Q: The target is the MIF4G domain of nonsense-mediated mRNA decay protein 2 from Schizosaccharomyces pombe.

Target sequence: EFLYDLIQIRLKDDNVFPTLLLLRKFDWKDDYQILYNTIMEVWNIKYNSLNALARLLSALYKFHPEFCIHVIDDTLESLFSAVNNSDHVEKQKRLAQARFISELCVIHMLDVRAITNFLFHLLPLEKFESFLTMKASTLTNINNDMFRLRLIVVVLQTCGPSIIRSKTKKTMLTYLLAYQCYFLIQPEMPLDMLYEFEDVIGYVRPS

Starting minibinder: DDDDDFDDLIDELLSQQIDFETFEAEYRRIARRSGSGRGSSDYLKFFKFLYYFAKNNPKARELFRELL

Backbone model:
């Protein structure tokens, strides 16, 4: 109701501070679960407002650090486990979660290594291993590969420059190279997805 | 530091100066010393793929040279 409307409907870049002031007036002990659920449902927030949610959480950290840590940890846990078992219904939810954690990285609420660990979690290691041993895989679910790629694109579009400017630069450049190699062995990749991925690589790699 | 040691080791692997078995042993040693999550099997499977792909593909070796 009111809390859902405040955070999930009305939150945007220009009202983060007024929203913070209202949230500080809430009874955090009695309303904790409602506040937690409202903020955790990042997929109910407009996708382009997820940077505002990250900024709101950063501002809340000074007053309720344990709550913010709880939200971040549970979002990461949810996202990591969902990649292994995701289906079509949850794909929009996972894209929103990936955008949210990437925005947290931009504002230094989340360590770059958490993002790089997530990116490595997305690697299609079974297909890499099949390539090395033999070309045994004849039937591949391309939709799962595209979903992983969309998650990678979201992360790189949002916080790619932060990752490349960190001490993880070499590892992440080799990660991008691995995906370029993967595209060479995946003949069924739609061209629009390939172009989108090539665009994000150009955005992330400085000239 | 340990990040520089990882980077140097990756450069040696991708330039074909060491084989993957030598890389794996040293990578695990550095990861254990630093307490980092980089010693996971996912990271090692990833580098194994890159090493053998570059070994069998001249265009991949050219791209790796530019990265280094």
């Amino acid at each position: 109701e009111f809390l859902y409307d405040l955070i999930q409907i009305r939150l945007k870049d220009d009202n983060v501070f007024p929203t913070l002031l209202l949230l500080r007036k809430f009874d955090w002990k009695d309303d904790y679960q409602i506040l937690y659920n409202t903020i955790m449902e990042v997929w109910n927030i407009k996708y382009n407002s997820l940077n505002a949610l990250a900024r709101l959480l950063s501002a809340l950290y000074k007053f309720h650090p344990e709550f913010c840590i709880h939200v971040i940890d549970d979002t990461l846990e949810s996202l990591f486990s969902a990649v292994n078992n995701s289906d079509h219904v949850e794909k929009q939810k996972r894209l929103a979660q990936a955008r949210f954690i990437s925005e947290l990285c931009v504002i230094h609420m989340l360590d770059v290594r958490a993002i790089t660990n997530f990116l490595f979690h997305l690697l299609p290691l079974e297909k890499f291993e099949s390539f090395l041993t033999m070309k045994a895989s004849t039937l591949t679910n391309i939709n799962n590969d595209m979903f992983r790629l969309r998650l990678i694109v979201v992360v790189l579009q949002t916080c790619g420059p932060s990752i490349i400017r960190s001490k993880t630069k070499k590892t992440m450049l080799t990660y991008l190279l691995a995906y370029q190699c993967y595209f060479l062995i995946q003949p069924e990749m739609p061209l629009d997805m390939l172009y989108e991925f090539e665009d994000v690589i150009g955005y992330v790699r400085p000239s | 530091d340990d990040d520089d040691d990882f980077d140097d080791l990756i450069d040696e692997l991708l330039s074909q100066q060491i084989d993957f078995e030598t890389f794996e042993a040293e990578y695990r040693r550095i990861a254990r010393r630093s307490g980092s999550g980089r010693g996971s099997s996912d990271y090692l499977k990833f580098f194994k793929f890159l090493y053998y792909f570059a070994k069998n593909n001249p265009k991949a070796r050219e791209l790796f040279r530019e990265l280094l």

A: All structures and binding outcomes here are computed, not measured.

Q: Is the binder variant Asp42Pro/Tyr43Gln/Lys45Leu a predicted improvement or regression?

A: Neither, so the starting design remains the template, the best design so far. Binder Leu45 still touches target Glu129 but cannot form lysine's salt bridge. Gln43 gives up tyrosine's hydrogen bond to target Asn117 and its packing against Phe120.

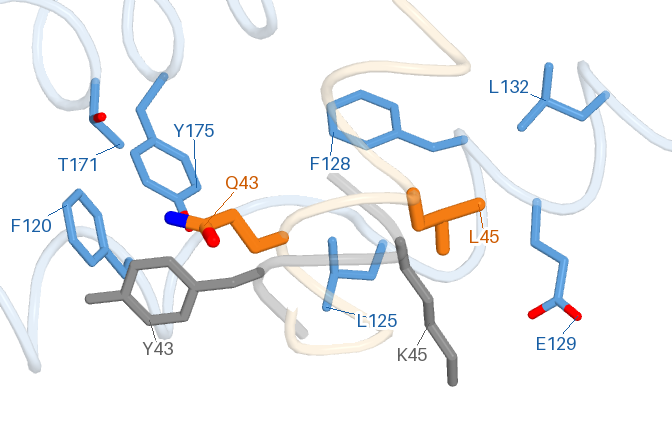
Lys45Leu and Tyr43Gln near target Phe120 and Glu129, with old side chains gray, new ones orange and target residues blue. Each close-up shows one of several predicted models, with close polar atoms joined by dashes; the text follows the consensus of the predictions, so the two can differ.

Q: Is Asp42Glu/Lys45Leu/Phe64Lys predicted to bind worse than the template?

A: No, far better, and it becomes the template. Leu45 trades the salt bridge for hydrophobic contact with target Leu125 and Phe128, while Glu42 and Lys64 keep their predecessors' partners. Leucine plausibly suits that patch, but it brings no gain in the previous variant, so the accompanying edits seem to matter.

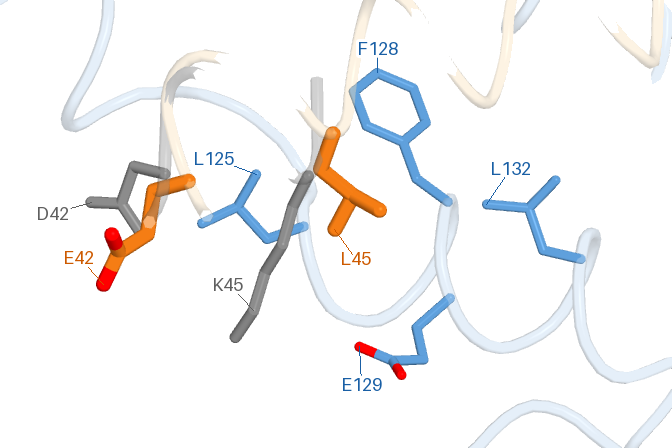
Lys45Leu and Asp42Glu beside target Leu125, Phe128 and Glu129.

Q: What is the expected outcome of Ile10Ser/Phe47Asn/Leu67Tyr?

A: Probably much weaker binding. In the template, Ile10 rests on target Lys170, Phe47 on Thr174, and Leu67 on a cluster of target leucines. The variant cannot be placed reliably, so no contacts single out a cause.

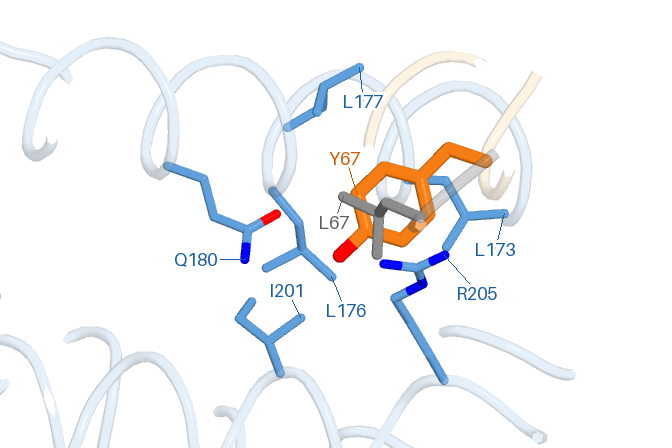
Leu67Tyr with target Leu173, Leu176 and Leu177.

Q: Does Ser15Ala/Phe53Met/Leu67Tyr raise or lower predicted binding?

A: Neither; it performs on par, and the template stays. Met53 keeps phenylalanine's partners, and position 15 remains off the interface. Tyr67 adds hydrogen bonds to the target backbone, perhaps offset by packing lost at binder Phe46, Phe47 and Leu50.

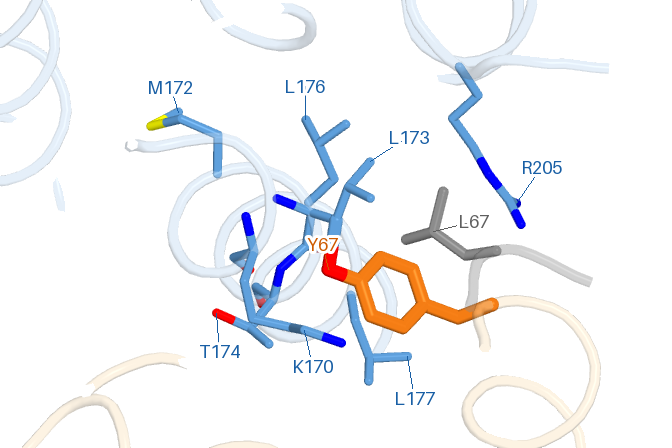
Leu67Tyr among target Lys170, Leu173, Thr174 and Leu177.

Q: Is modelled binding worse with Tyr43Thr/Lys48Trp/Phe49Leu?

A: Yes, far worse, with no trustworthy binding arrangement. The template's Phe49 sits in a largely hydrophobic target pocket including Phe128, Phe131 and Tyr182. Leucine may underfill it, though either other edit could be responsible.

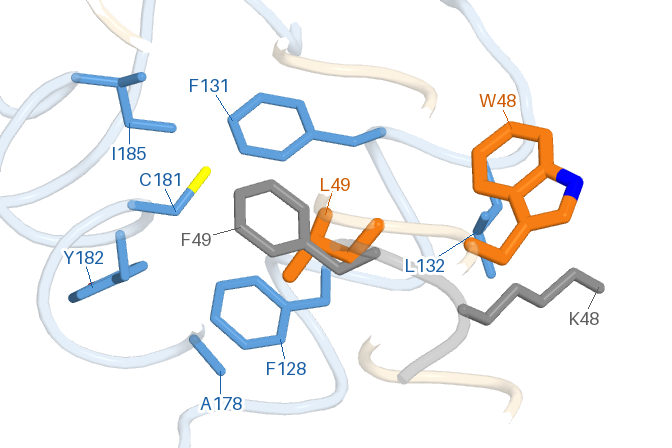
Phe49Leu and Lys48Trp near target Phe128, Phe131, Leu132 and Tyr182.

Q: What should we expect from Lys59Phe/Glu66Asp/Leu67Val?

A: Probably greatly diminished binding. Asp66 gains a salt bridge to target Arg205, but Phe59 only grazes target Leu184, and the shorter Val67 misses target Leu176. Looser packing along the binder's fourth helix may outweigh the new charge pair.

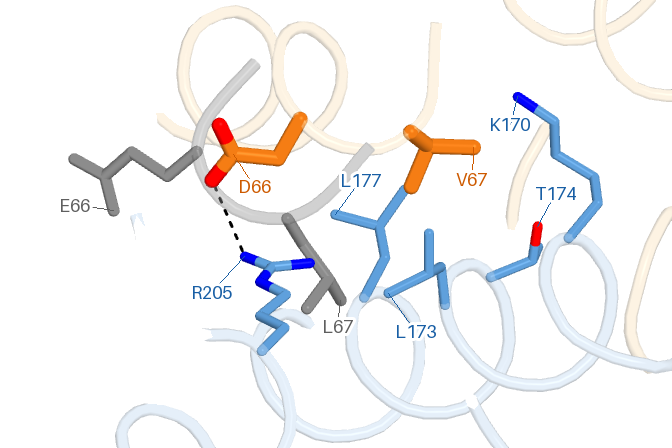
Leu67Val and Glu66Asp near target Leu173, Leu177 and Arg205, with the old binder overlaid on the new pose.

Q: Is Ile10Leu/Tyr43Ile/Leu63Asp an improvement or a regression?

A: A large predicted regression, with the binder's placement uncertain. The original residues contact target Lys170, Phe120 and Gln180, respectively. Burying a charge at binder position 63 could be costly, but that edit is not isolated.

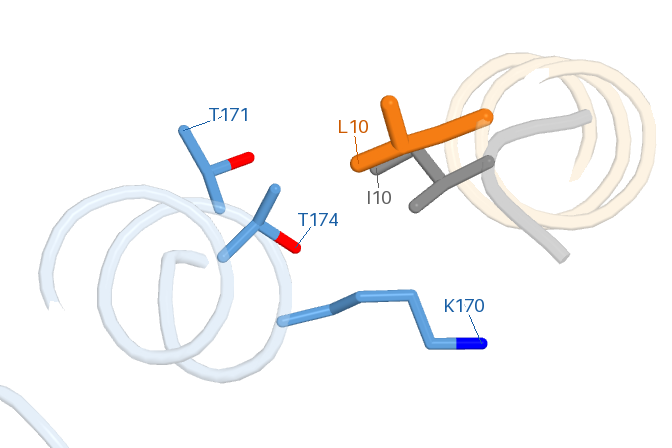
Ile10Leu beside target Lys170, Thr171 and Thr174.

Q: Does Arg38Glu/Phe47Tyr/Phe53Met weaken predicted binding?

A: No, it is about equivalent, and the template stays. Glu38, in a binder loop, has no lasting partner. Tyr47 keeps contact with target Thr174, and Met53 holds target Cys181, Leu184 and Ile185 while losing Phe131.

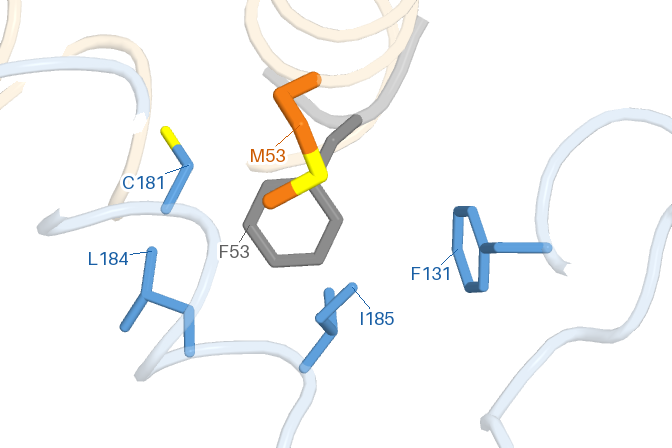
Phe53Met with target Phe131, Cys181, Leu184 and Ile185.

Q: What is the prediction for Asp3Tyr/Ala60Tyr/Lys64Leu?

A: Probably diminished binding. Tyr3 gains a hydrogen bond to target Thr171, Tyr60 lies against target Leu184, and Leu64 retains target Leu177. However, binder Ile10, Phe46 and Phe47 each lose packing, which may cost more than the tyrosines add.

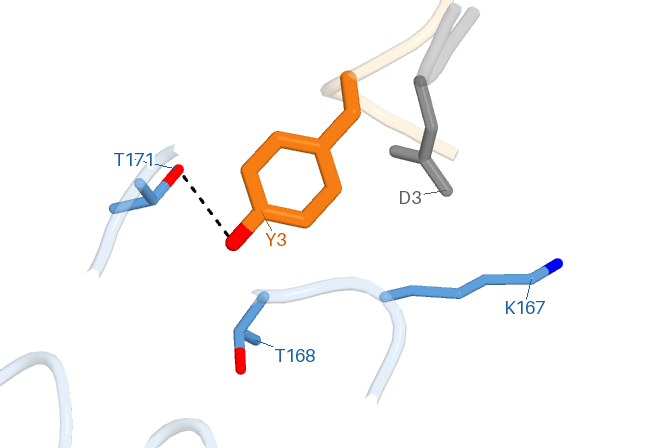
Asp3Tyr near target Lys167, Thr168 and Thr171.

Q: Is Tyr43Arg/Phe46Thr/Lys48Ile a step forward or back?

A: A long step back in predicted binding, and no dependable complex emerges. The template's Phe46 nestles among target Phe120, Leu123, Phe128 and Tyr175. Small, polar threonine seems a poor filler there, although the other edits may contribute.

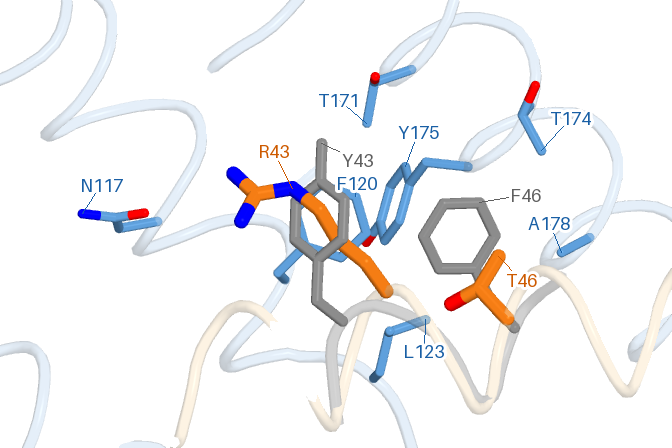
Phe46Thr and Tyr43Arg by target Phe120, Leu123 and Tyr175.

Q: Is Glu42Pro/Phe53Met/Leu67Tyr expected to bind worse?

A: Yes, it is. Position 42 shifts from target Leu125 to His121, and Met53 lacks phenylalanine's contacts with target Phe131 and Leu184, though Tyr67 hydrogen-bonds to target Gln180. Since Phe53Met/Leu67Tyr is tolerated alongside Ser15Ala, proline is the likeliest cause, perhaps by altering the binder's third helix.

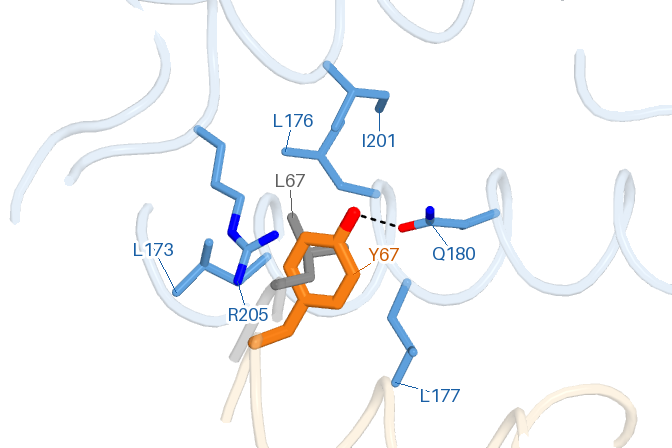
Leu67Tyr beside target Leu176, Leu177, Gln180 and Arg205.

Q: How is Ile10Gln/Leu45Tyr/Leu68Ile expected to fare?

A: Probably far worse, with no credible docking. The template's Leu45 meets target Leu125 and Phe128, and its Leu68 meets target Leu173. Tyrosine might crowd the former patch, or losing hydrophobic Ile10 might unsettle the binder.

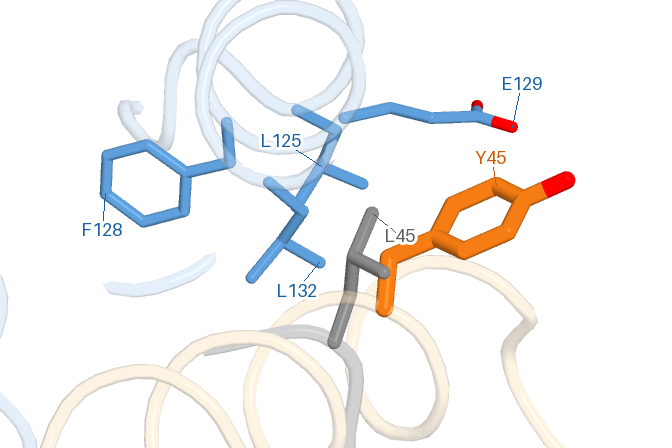
Leu45Tyr near target Leu125, Phe128, Glu129 and Leu132.

Q: Is Phe46Met/Phe53Val/Lys64Ala an improvement or a regression?

A: A predicted improvement, and the new template. Flexible, hydrophobic Met46 keeps all of phenylalanine's partners. Val53 loses target Leu184 and Ile185, and Ala64 hardly reaches target Leu177, while binder Leu50 gains target Ala178. These contacts do not readily explain the gain.

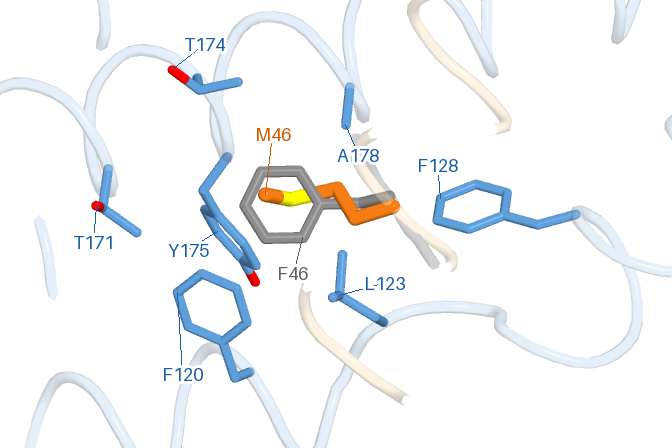
Phe46Met among target Phe120, Leu123, Phe128 and Tyr175.

Q: Is computed binding worse for Ser36Arg/Arg38Glu/Ala64Lys?

A: No, it is about the same, so the template stands. Arg36 finds no stable partner, position 38 switches its hydrogen bond from target Thr171 to Asn117, and Lys64 regains target Leu177 without evident benefit.

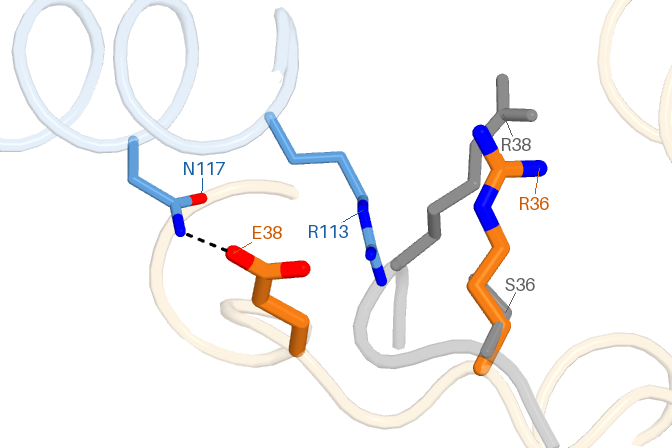
Arg38Glu and Ser36Arg with target Arg113 and Asn117, the old binder superimposed on the new pose.

Q: What is the expected outcome of Tyr43Gln alone?

A: Probably improved binding, and it joins the template. Gln43 keeps contact with target Phe120 but lets go of Thr171, while binder Leu14 gains target Leu177. The credit belongs to this edit; a slimmer side chain may let the helices settle more closely.

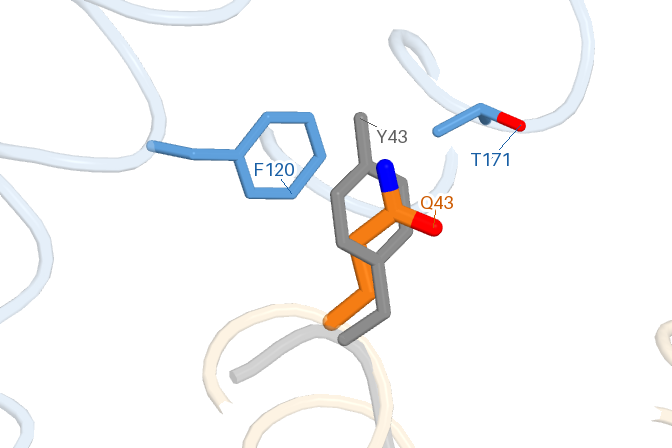
Tyr43Gln beside target Phe120 and Thr171.

Q: Does Ile10Ser/Lys48Leu/Leu68Asn help or hurt?

A: It hurts predicted binding greatly and leaves the pose unresolved. In the template, Ile10 leans on target Lys170 and Lys48 on target Leu132, while Leu68 makes little contact. Every variant replacing Ile10 fares this way, suggesting it matters, though it never changes alone.

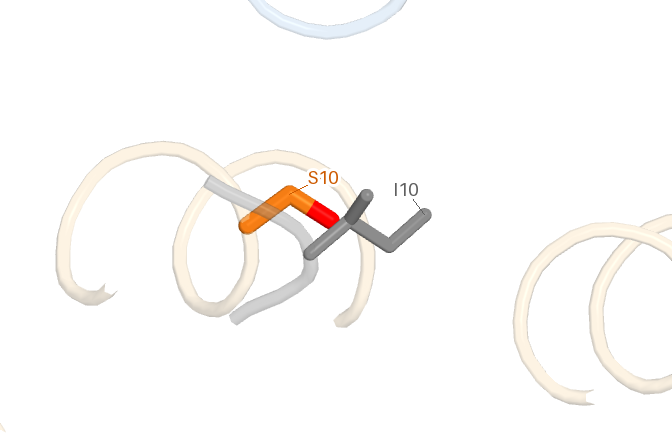
Ile10Ser, with the old binder overlaid on the new pose and no target residue near enough to show.

Q: Is Lys48Arg/Val53Met/Leu67Tyr predicted to bind worse?

A: No, better, and it becomes the template. Arg48 keeps target Leu132, and the longer Met53 recovers target Leu184 and Ile185. Tyr67 covers the target's leucine cluster and hydrogen-bonds to Gln180 and Arg205. A ring with a polar tip plausibly suits this patch and its polar rim, but the credit is shared.

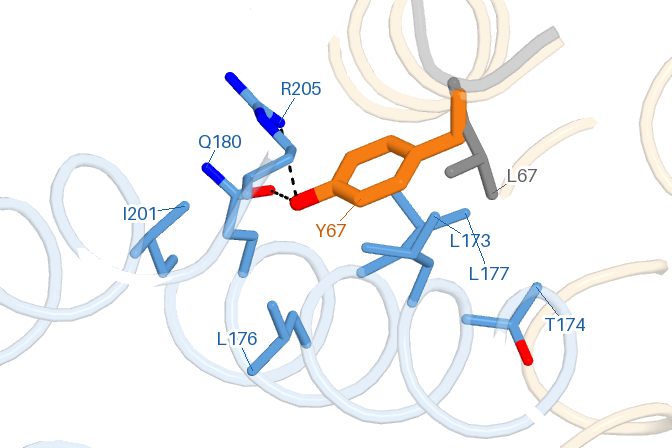
Leu67Tyr among target Leu173, Leu176, Leu177, Gln180 and Arg205.

Q: What is expected of Phe47Tyr/Arg48Tyr/Tyr67Phe?

A: Probably diminished binding. Tyr47 and Tyr48 contact target Thr174 and Leu132, respectively. Phe67, lacking the hydroxyl, loses the hydrogen bonds to target Gln180 and Arg205, which may explain part of the decline.

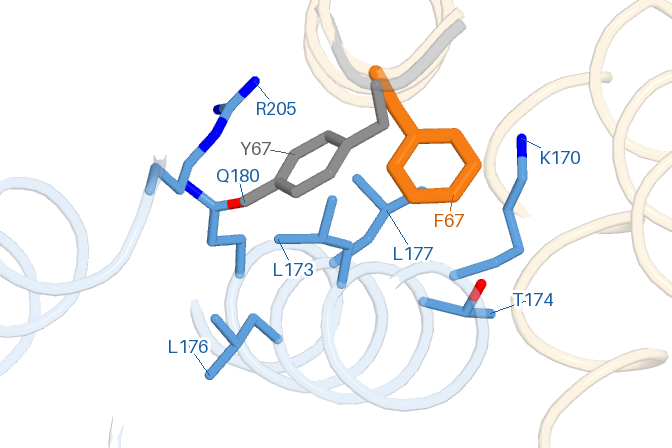
Tyr67Phe near target Leu173, Leu177, Gln180 and Arg205.

Q: Is Asp3Ile/Phe49Ile/Lys59Leu an improvement or a regression?

A: A predicted regression. Positions 3 and 59 keep their partners, but Ile49 loses target Phe131, Cys181, Tyr182 and Ile185, shifting toward Leu125, Glu129 and Leu132. The pocket appears to prefer an aromatic ring.

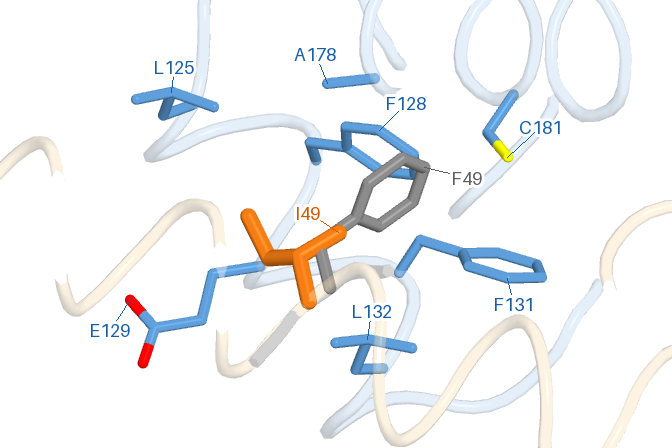
Phe49Ile with target Leu125, Phe128, Phe131 and Leu132.

Q: Which design is best overall?

A: The one carrying Asp42Glu/Tyr43Gln/Lys45Leu/Phe46Met/Lys48Arg/Phe53Met/Phe64Ala/Leu67Tyr, predicted to bind far better than the start.

Its sequence: DDDDDFDDLIDELLSQQIDFETFEAEYRRIARRSGSGRGSSEQLLMFRFLYYMAKNNPKARELAREYL

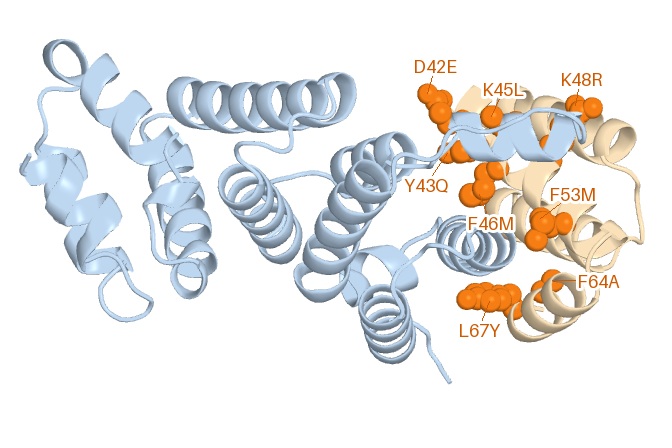
The final complex, with the target pale blue, the binder pale orange and side chains differing from the start as orange spheres.

Q: What does this target want from a binder?

A: The predictions favor a hydrophobic face on the binder's third helix. That means Leu45 against target Leu125 and Phe128, a sizeable nonpolar residue such as Met46 between target Phe120 and Tyr175, aromatic Phe49 beside target Phe131 and Tyr182, and Met53 reaching target Leu184 and Ile185. In this setting they prefer glutamine to tyrosine at binder position 43. On the other helices, they favor keeping Ile10 against target Lys170, and Tyr67 linking the target's leucine cluster to Gln180 and Arg205.

They disfavor replacing binder Ile10, shrinking Phe49, or introducing Pro42, Thr46 or Asp63, although each of those warnings rests on variants with several edits.